The target is a putative transcriptional regulator with C-terminal CBS domains from Alphaproteobacteria, possibly just one domain of it: MQPMDLIARNEAQLAASLRRFRKKAGLTQADVGRAVQMRQATISELEAGSGAKLETLFAVLSALNLELVVRPRDANADIALEDLF

The starting binder is a nanobody, numbered sequentially along its chain and not by an antibody scheme: QVQLVESGGGLVQAGGSLRLSCAASGFTSDIIEMRWYRQAPGKEREWVAAIKVGDGSTYYADSVKGRFTISRDNAKNTVYLQMNSLKPEDTAVYYCNVLRKTSEGVIEEYWGQGTQVTVSA

Backbone model:
């Protein structure tokens, strides 16, 4: 069985998920950069979880045929500090 | 590989009890959270209960507090939902849900196939 969704509760988790989807699509960071008219270094910084513009995030999501879903966190009353960073 | 298999559903009279099980196989020691959801006909799926693997903390929706208990068998990667004092409004398909965190830092969500619980008046 394959996972239904990947969950991102912070920048690092989102970055790791994007890296997985890019690799599953057989694309290099340079390939994605060319598709969205950005430098490979910009894609690398996004996938490192070190802060990126929302514009960069949505361009990459589009290039990977992905969308964001915003939903409540029903099960975690005690938010771990790692989820914030 | 990875599989989630629910069992223990069935037909029970109001006031009765059922124990649901979800066996999570093919997961290594990377499960971080196990949860139960339910969906009644014509309604949105709703969260019921959760257990965090790390510290064993349990959480419940208000509608089931005091009646349902979530527990886990660490040795078997199996989560249970003990449902007591069942009411007709508890009738739903109950789904097992698991979160795992991979070594790459990805959080994966997995859903079981569901087990039917029917509570007759």
């Amino acid at each position: 069985m394959q996972p239904m969704d990947l969950i991102a509760r912070n920048e690092a988790q989102l970055a790791a998920s994007l890296r997985r989807f890019r690799k599953k699509a057989g694309l290099t960071q340079a390939d994605v950069g060319r598709a969205v008219q950005m430098r490979q270094a910009t894609i690398s910084e996004l996938e490192a979880g070190s802060g990126a513009k929302l514009e960069t995030l949505f361009a990459v999501l589009s290039a990977l045929n992905l969308e964001l879903v915003v939903r409540p966190r029903d099960a975690n009353a005690d938010i771990a500090l790692e989820d914030l960073f | 590989q990875v599989q989630l298999v629910e069992s223990g559903g069935g037909l029970v009279q109001a006031g009765g009890s059922l124990r649901l099980s979800c066996a999570a196989s093919g997961f290594t020691s990377d499960i971080i959270e196990m949860r139960w959801y339910r969906q009644a006909p014509g309604k949105e799926r709703e969260w019921v209960a959760a257990i965090k693997v790390g510290d064993g903390s349990t959480y419940y929706a208000d509608s089931v507090k005091g009646r349902f208990t979530i527990s886990r068998d660490n040795a078997k990667n199996t989560v249970y939902l003990q449902m007591n004092s069942l009411k007709p409004e508890d009738t739903a398909v109950y789904y097992c849900n698991v979160l795992r965190k991979t070594s790459e830092g990805v959080i994966e969500e997995y859903w079981g196939q569901g087990t039917q619980v029917t509570v007759s008046a």

The binder's CDR3 pairs backbone to backbone with the target's N-terminal strand, around D5 to I7, and reaches the helix carrying Q13, A16 and R20. CDR2 and the nearby framework meet target residues D74 to D78. Every structure and outcome here is computed, and none is measured.

## Step 1: I107L

Binder I107, in CDR3, forms a backbone hydrogen bond with target I7 and rests against I7 and Q13. Does I107L disrupt association with the target?

Yes, predicted association suffers, and the variant has no reliable placement. Isoleucine's branch near the backbone probably suits strand pairing better. The starting design remains the incumbent, the best so far, on which each mutation is made.

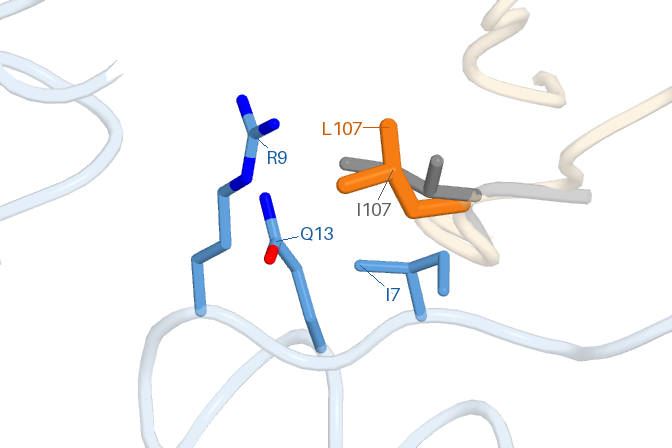
I107L is shown with the old side chain gray, the new one orange, and target I7, R9 and Q13 blue. The close-ups each come from a single predicted structure, whose polar contacts are dashed; some don't hold up in repeat predictions, and the text doesn't count them.

## Step 2: E33D

Binder E33, in CDR1, forms a salt bridge with target R9. Is E33D predicted to strengthen or weaken binding?

Neither, so the incumbent stays. The binder shifts, and D33 meets target L81 instead. New contacts, including binder W47 with target N76, may offset the lost bridge.

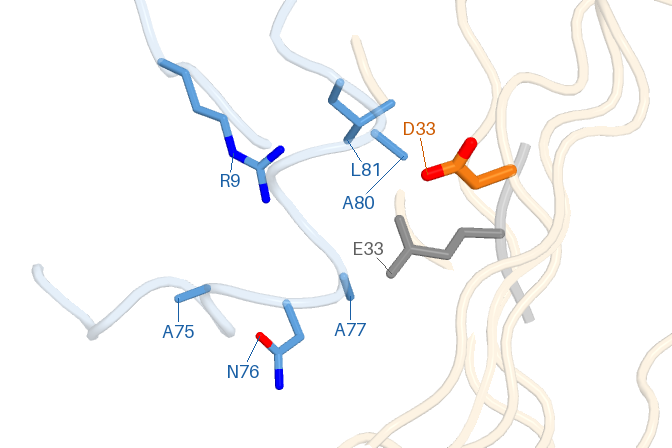
E33D is shown with target R9, A80 and L81.

## Step 3: Y110D

Binder Y110, in CDR3, lies against target M1, Q2 and P3. Is Y110D worse at binding than the incumbent?

Yes, it is predicted to be far worse, with no dependable pose. A short, charged aspartate probably cannot cover the surface that the ring does.

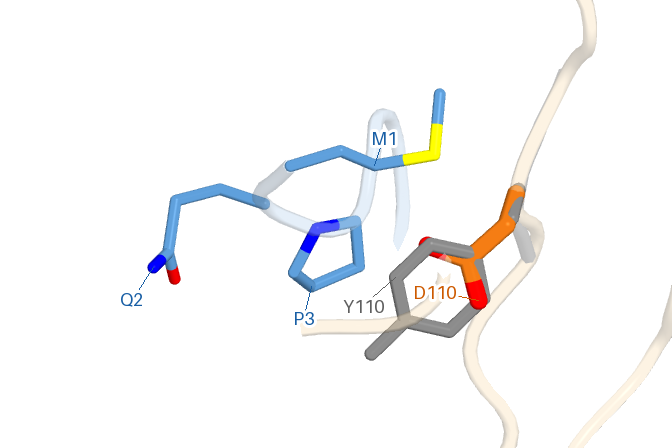
Y110D is laid onto the earlier pose beside target M1, Q2 and P3.

## Step 4: K52H

Binder K52, in CDR2, hydrogen-bonds to the backbone of target D78. Is binding better after K52H, or not?

It is not: predicted binding is worse, and the placement is uncertain. Histidine may lack the reach and flexibility to keep that bond.

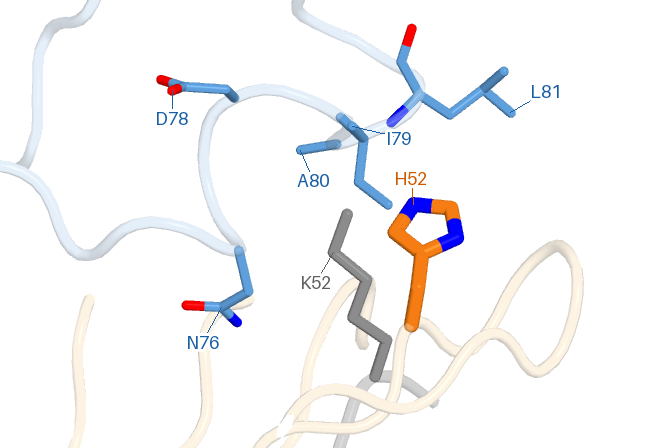
K52H is shown with target N76, D78 and A80.

## Step 5: E104R

Binder E104, in CDR3, only grazes target A16 and R20. Does E104R outperform the incumbent?

No, it is predicted to underperform badly, and no clear pose emerges. Reversing the charge near target R20 plausibly turns attraction into repulsion, which needs little direct contact.

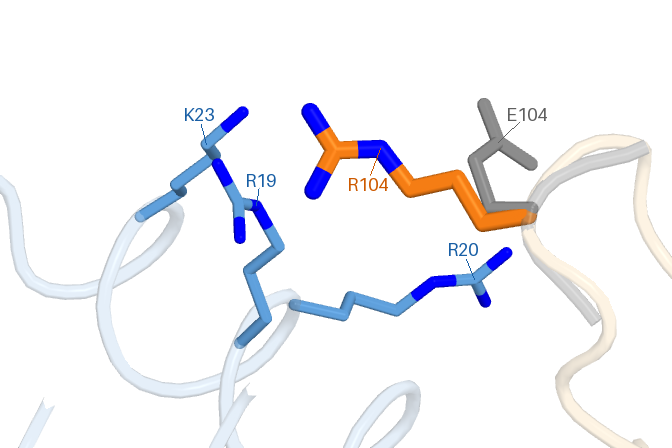
E104R is laid onto the earlier pose beside target R19, R20 and K23.

## Step 6: Y110S

Y110S replaces the binder ring covering target M1 to P3 with a small, neutral side chain. Does it disrupt association?

Yes, predicted association falls sharply, leaving no trustworthy pose. Since serine fails as aspartate does, lost bulk is a likelier cause than charge alone.

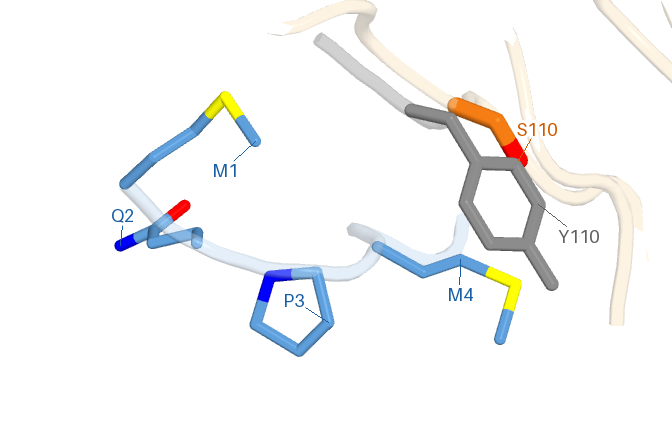
Y110S is shown with target M1 to M4.

## Step 7: G105S

Binder G105, in CDR3, brushes target Q13 and A16. Is G105S predicted to strengthen or weaken binding?

Predicted binding stays about the same, and glycine is kept. Serine makes the same faint contacts, so there seems to be room for it but little to gain. Binder V2 loses its backbone hydrogen bond to target M1 at no evident cost.

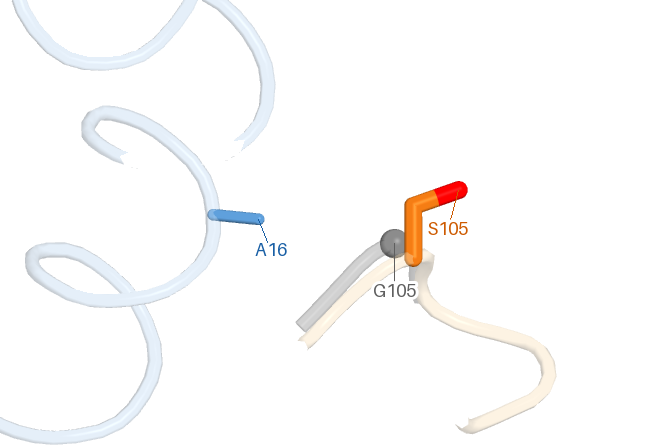
G105S is shown with target A16.

## Step 8: A50I

Binder A50, in CDR2, just reaches target A75. Is A50I worse at binding than the incumbent?

No, it is predicted to be equivalent, so alanine stays. Isoleucine contacts target D74, but a charged partner probably offers a hydrophobic side chain little reward.

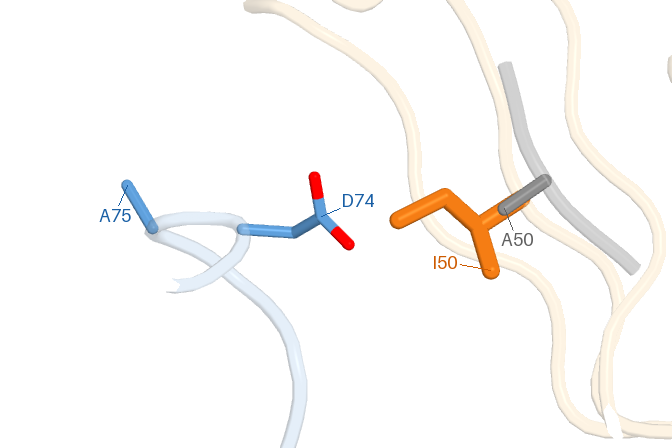
A50I is shown with target D74 and A75.

## Step 9: E33Q

E33Q removes the binder charge that pairs with target R9. Is binding better afterward, or not?

Predicted binding is unchanged, and the mutation is set aside. The binder shifts, bringing Q33 against target A80 and binder K52 into a salt bridge with target D83. One bridge may simply substitute for another.

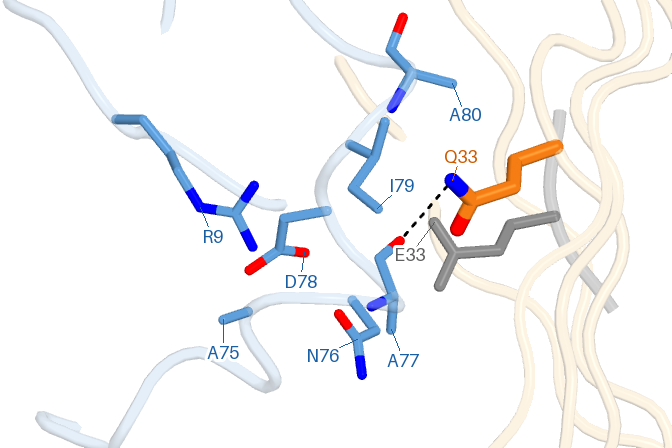
E33Q is shown with target R9 and A75 to A80.

## Step 10: E108D

Binder E108, in CDR3, lies along target P3 and L6 and forms a salt bridge with R20. Does E108D outperform the incumbent?

No, its predicted binding is far weaker, and its pose is unresolved. The charge is preserved, so length likely matters: aspartate may be too short to lie along the strand and still reach target R20.

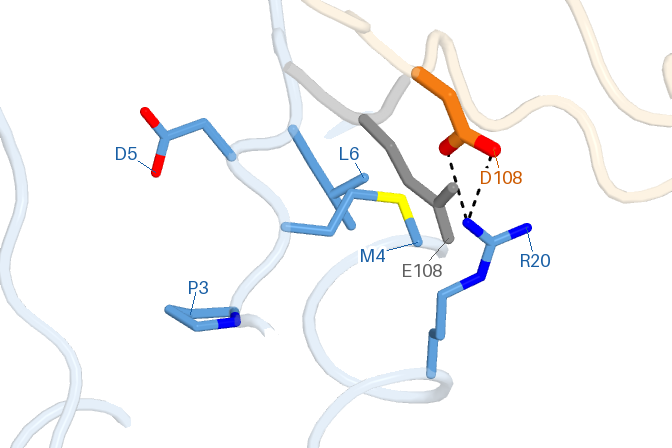
E108D is shown with target P3, L6 and R20.

## Step 11: E33V

E33V puts a small hydrophobic residue in place of the binder's salt-bridge partner for target R9. Does it disrupt association?

No, predicted association improves, and this variant becomes the incumbent. In a shifted pose, V33 sits against target L81, while binder K52 bonds to the backbone of target A80 and bridges to D83. Binder R35 also escapes the like charges of target R9 and R71. Aspartate and glutamine shift the pose without a gain, so valine's nonpolar fit and the fuller relief of repulsion may make the difference.

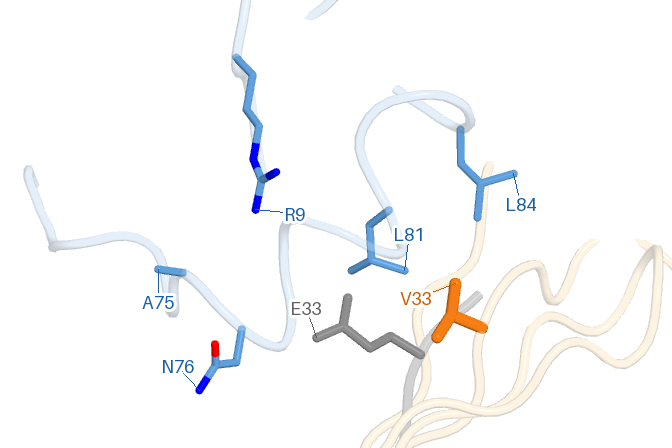
E33V is shown with target R9, L81 and L84.

## Step 12: Y110R

Y110R exchanges the binder ring against target M1 to P3 for a long, positive side chain. Is it predicted to strengthen or weaken binding?

Neither, and tyrosine stays. R110 leans on target M4, while contacts elsewhere are both gained and lost. Arginine's long stem may supply packing that aspartate and serine cannot, though those mutations are made on an earlier incumbent.

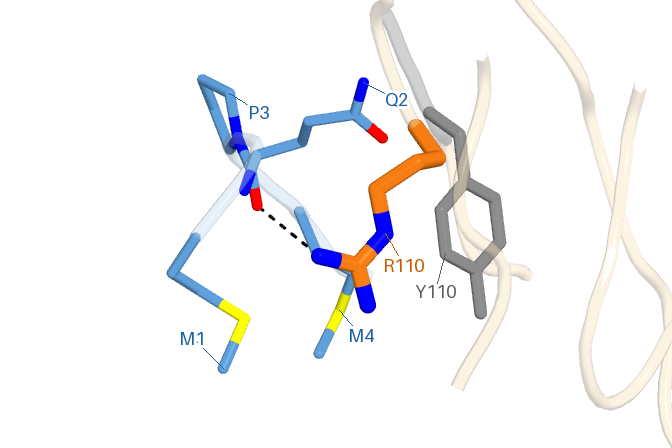
Y110R is shown with target M1 to M4.

## Step 13: L99F

Binder L99, in CDR3, contacts target F85. Is L99F worse at binding than the incumbent?

No, it is predicted to be better, and it is carried forward with E33V. The ring reaches target L81 and L84 as well as F85, apparently filling this hydrophobic patch more completely. Binder V33, Y59 and K101 gain contacts with target A80, I79 and L84 respectively, although binder K52 loses its hydrogen bond to target A80.

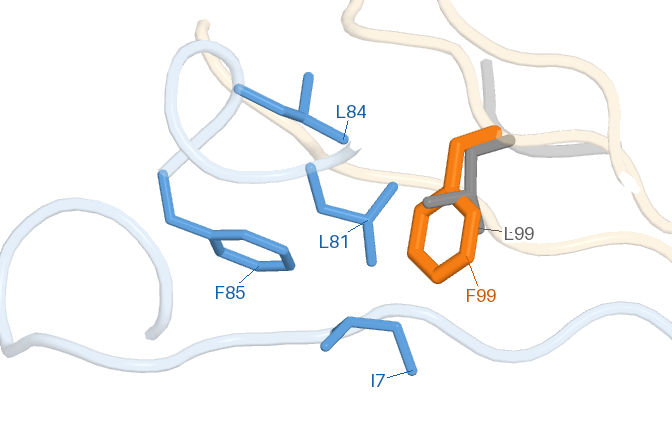
L99F is shown with target I7, L81, L84 and F85.

## Step 14: K101F

Binder K101, in CDR3, rests on target L84 and hydrogen-bonds to its backbone. Is binding better after K101F, or not?

It is predicted to be far worse, with no credible pose. A phenyl ring cannot donate a hydrogen bond, and lysine's charge may also suit the target's acidic C-terminal end.

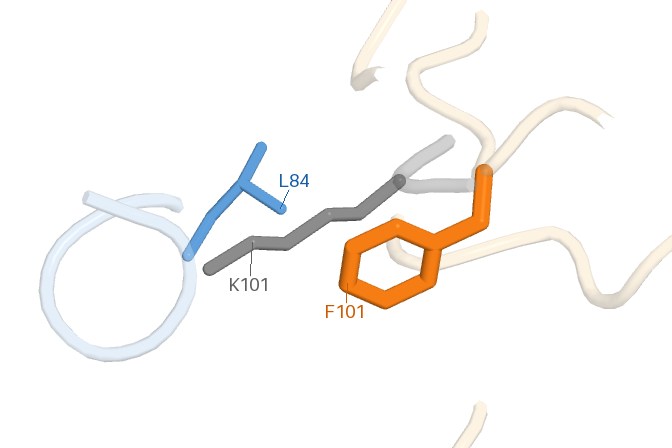
K101F is laid onto the earlier pose beside target L84.

## Step 15: I31H

Binder I31, in CDR1, has no consistent contact with the target. Does I31H outperform the incumbent?

Yes, it is predicted to bind better, and it joins E33V and L99F. H31 only skims target L84, which binder V33 now contacts too. These small changes do not fully explain the gain.

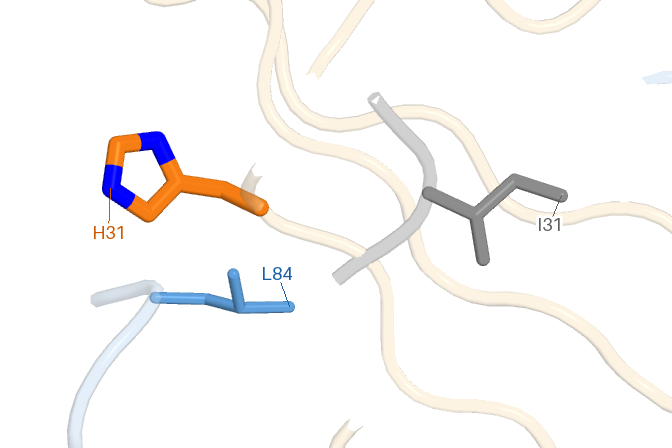
I31H is shown near target L84, with the old binder laid onto the new pose.

## Step 16: H31F

Binder H31 makes only glancing contact with target L84. Does H31F disrupt association?

Yes, predicted association is much poorer. F31 finds no lasting partner, though binder I32 gains contact with target L84. The contacts leave the drop unexplained, but histidine's advantage over both isoleucine and phenylalanine suggests a preference for polarity.

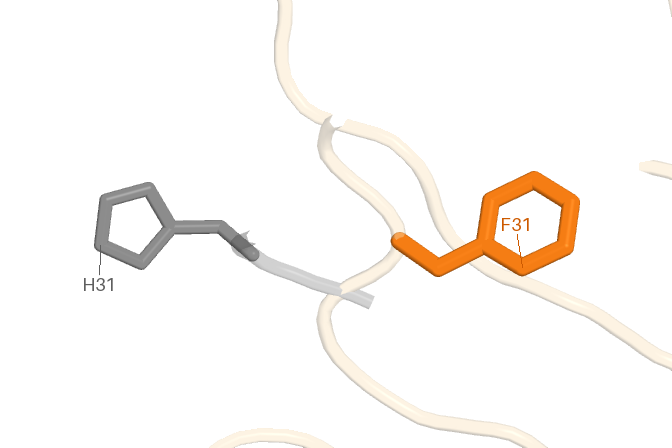
H31F is shown with the old binder laid onto the new pose and no target residue close enough to draw.

## Step 17: F99Y

Binder F99 now nestles among target I7, L81, L84 and F85. Is F99Y predicted to strengthen or weaken binding?

Predicted binding stays about level, so phenylalanine is kept. Tyrosine preserves those contacts and adds a hydrogen bond to target R71, which may only repay the cost of taking its hydroxyl out of water.

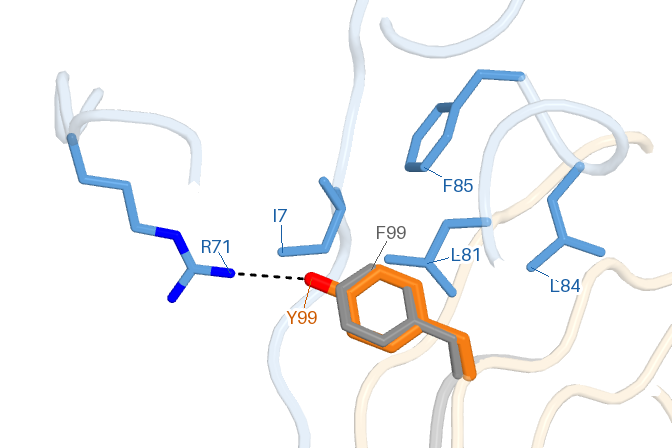
F99Y is shown with target I7, R71, L81, L84 and F85.

## Step 18: V33A

Binder V33 touches target A80, L81 and L84. Is V33A worse at binding than the incumbent?

Yes, it is predicted to be worse. Alanine retains only target L84, and the salt bridge from binder K52 to target D83 disappears. Valine's bulk probably helps seat the target's C-terminal helix.

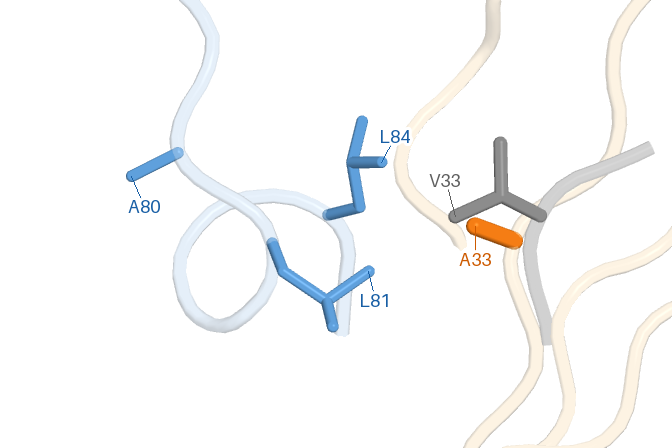
V33A is shown with target A80, L81 and L84.

## What this target wants

The best design carries I31H, E33V and L99F. It is predicted to bind far better than the start, with a confidently modelled interface.

Its sequence is: QVQLVESGGGLVQAGGSLRLSCAASGFTSDHIVMRWYRQAPGKEREWVAAIKVGDGSTYYADSVKGRFTISRDNAKNTVYLQMNSLKPEDTAVYYCNVFRKTSEGVIEEYWGQGTQVTVSA

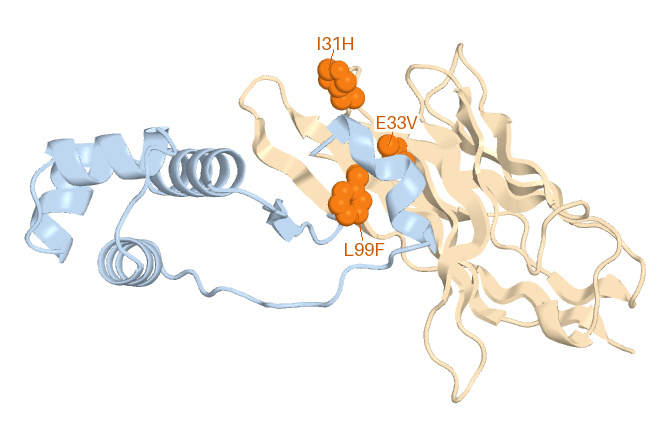
The final complex is shown with the target pale blue, the binder pale orange, and the side chains changed by I31H, E33V and L99F as orange spheres.

The predictions favor a binder that holds both ends of the target chain. At the N-terminal strand, binder I107 and E109 pair with the target backbone, while binder E108 and E109 bridge to target R20 and R71 respectively. Isoleucine is preferred to leucine at 107, glutamate to aspartate at 108, and a large side chain, tyrosine or arginine, suits 110.

At the target's C-terminal patch of A80, L81, L84 and F85, they favor valine at binder position 33 and an aromatic ring at 99. Binder K52 and K101 supply polar bonds around the rim, and histidine does best at 31 for unclear reasons.

The predictions argue against small residues at binder position 110, arginine at 104, histidine at 52, alanine in place of V33, and phenylalanine at 31 or 101. Added hydrophobic bulk appears to pay where it meets hydrophobic target surface.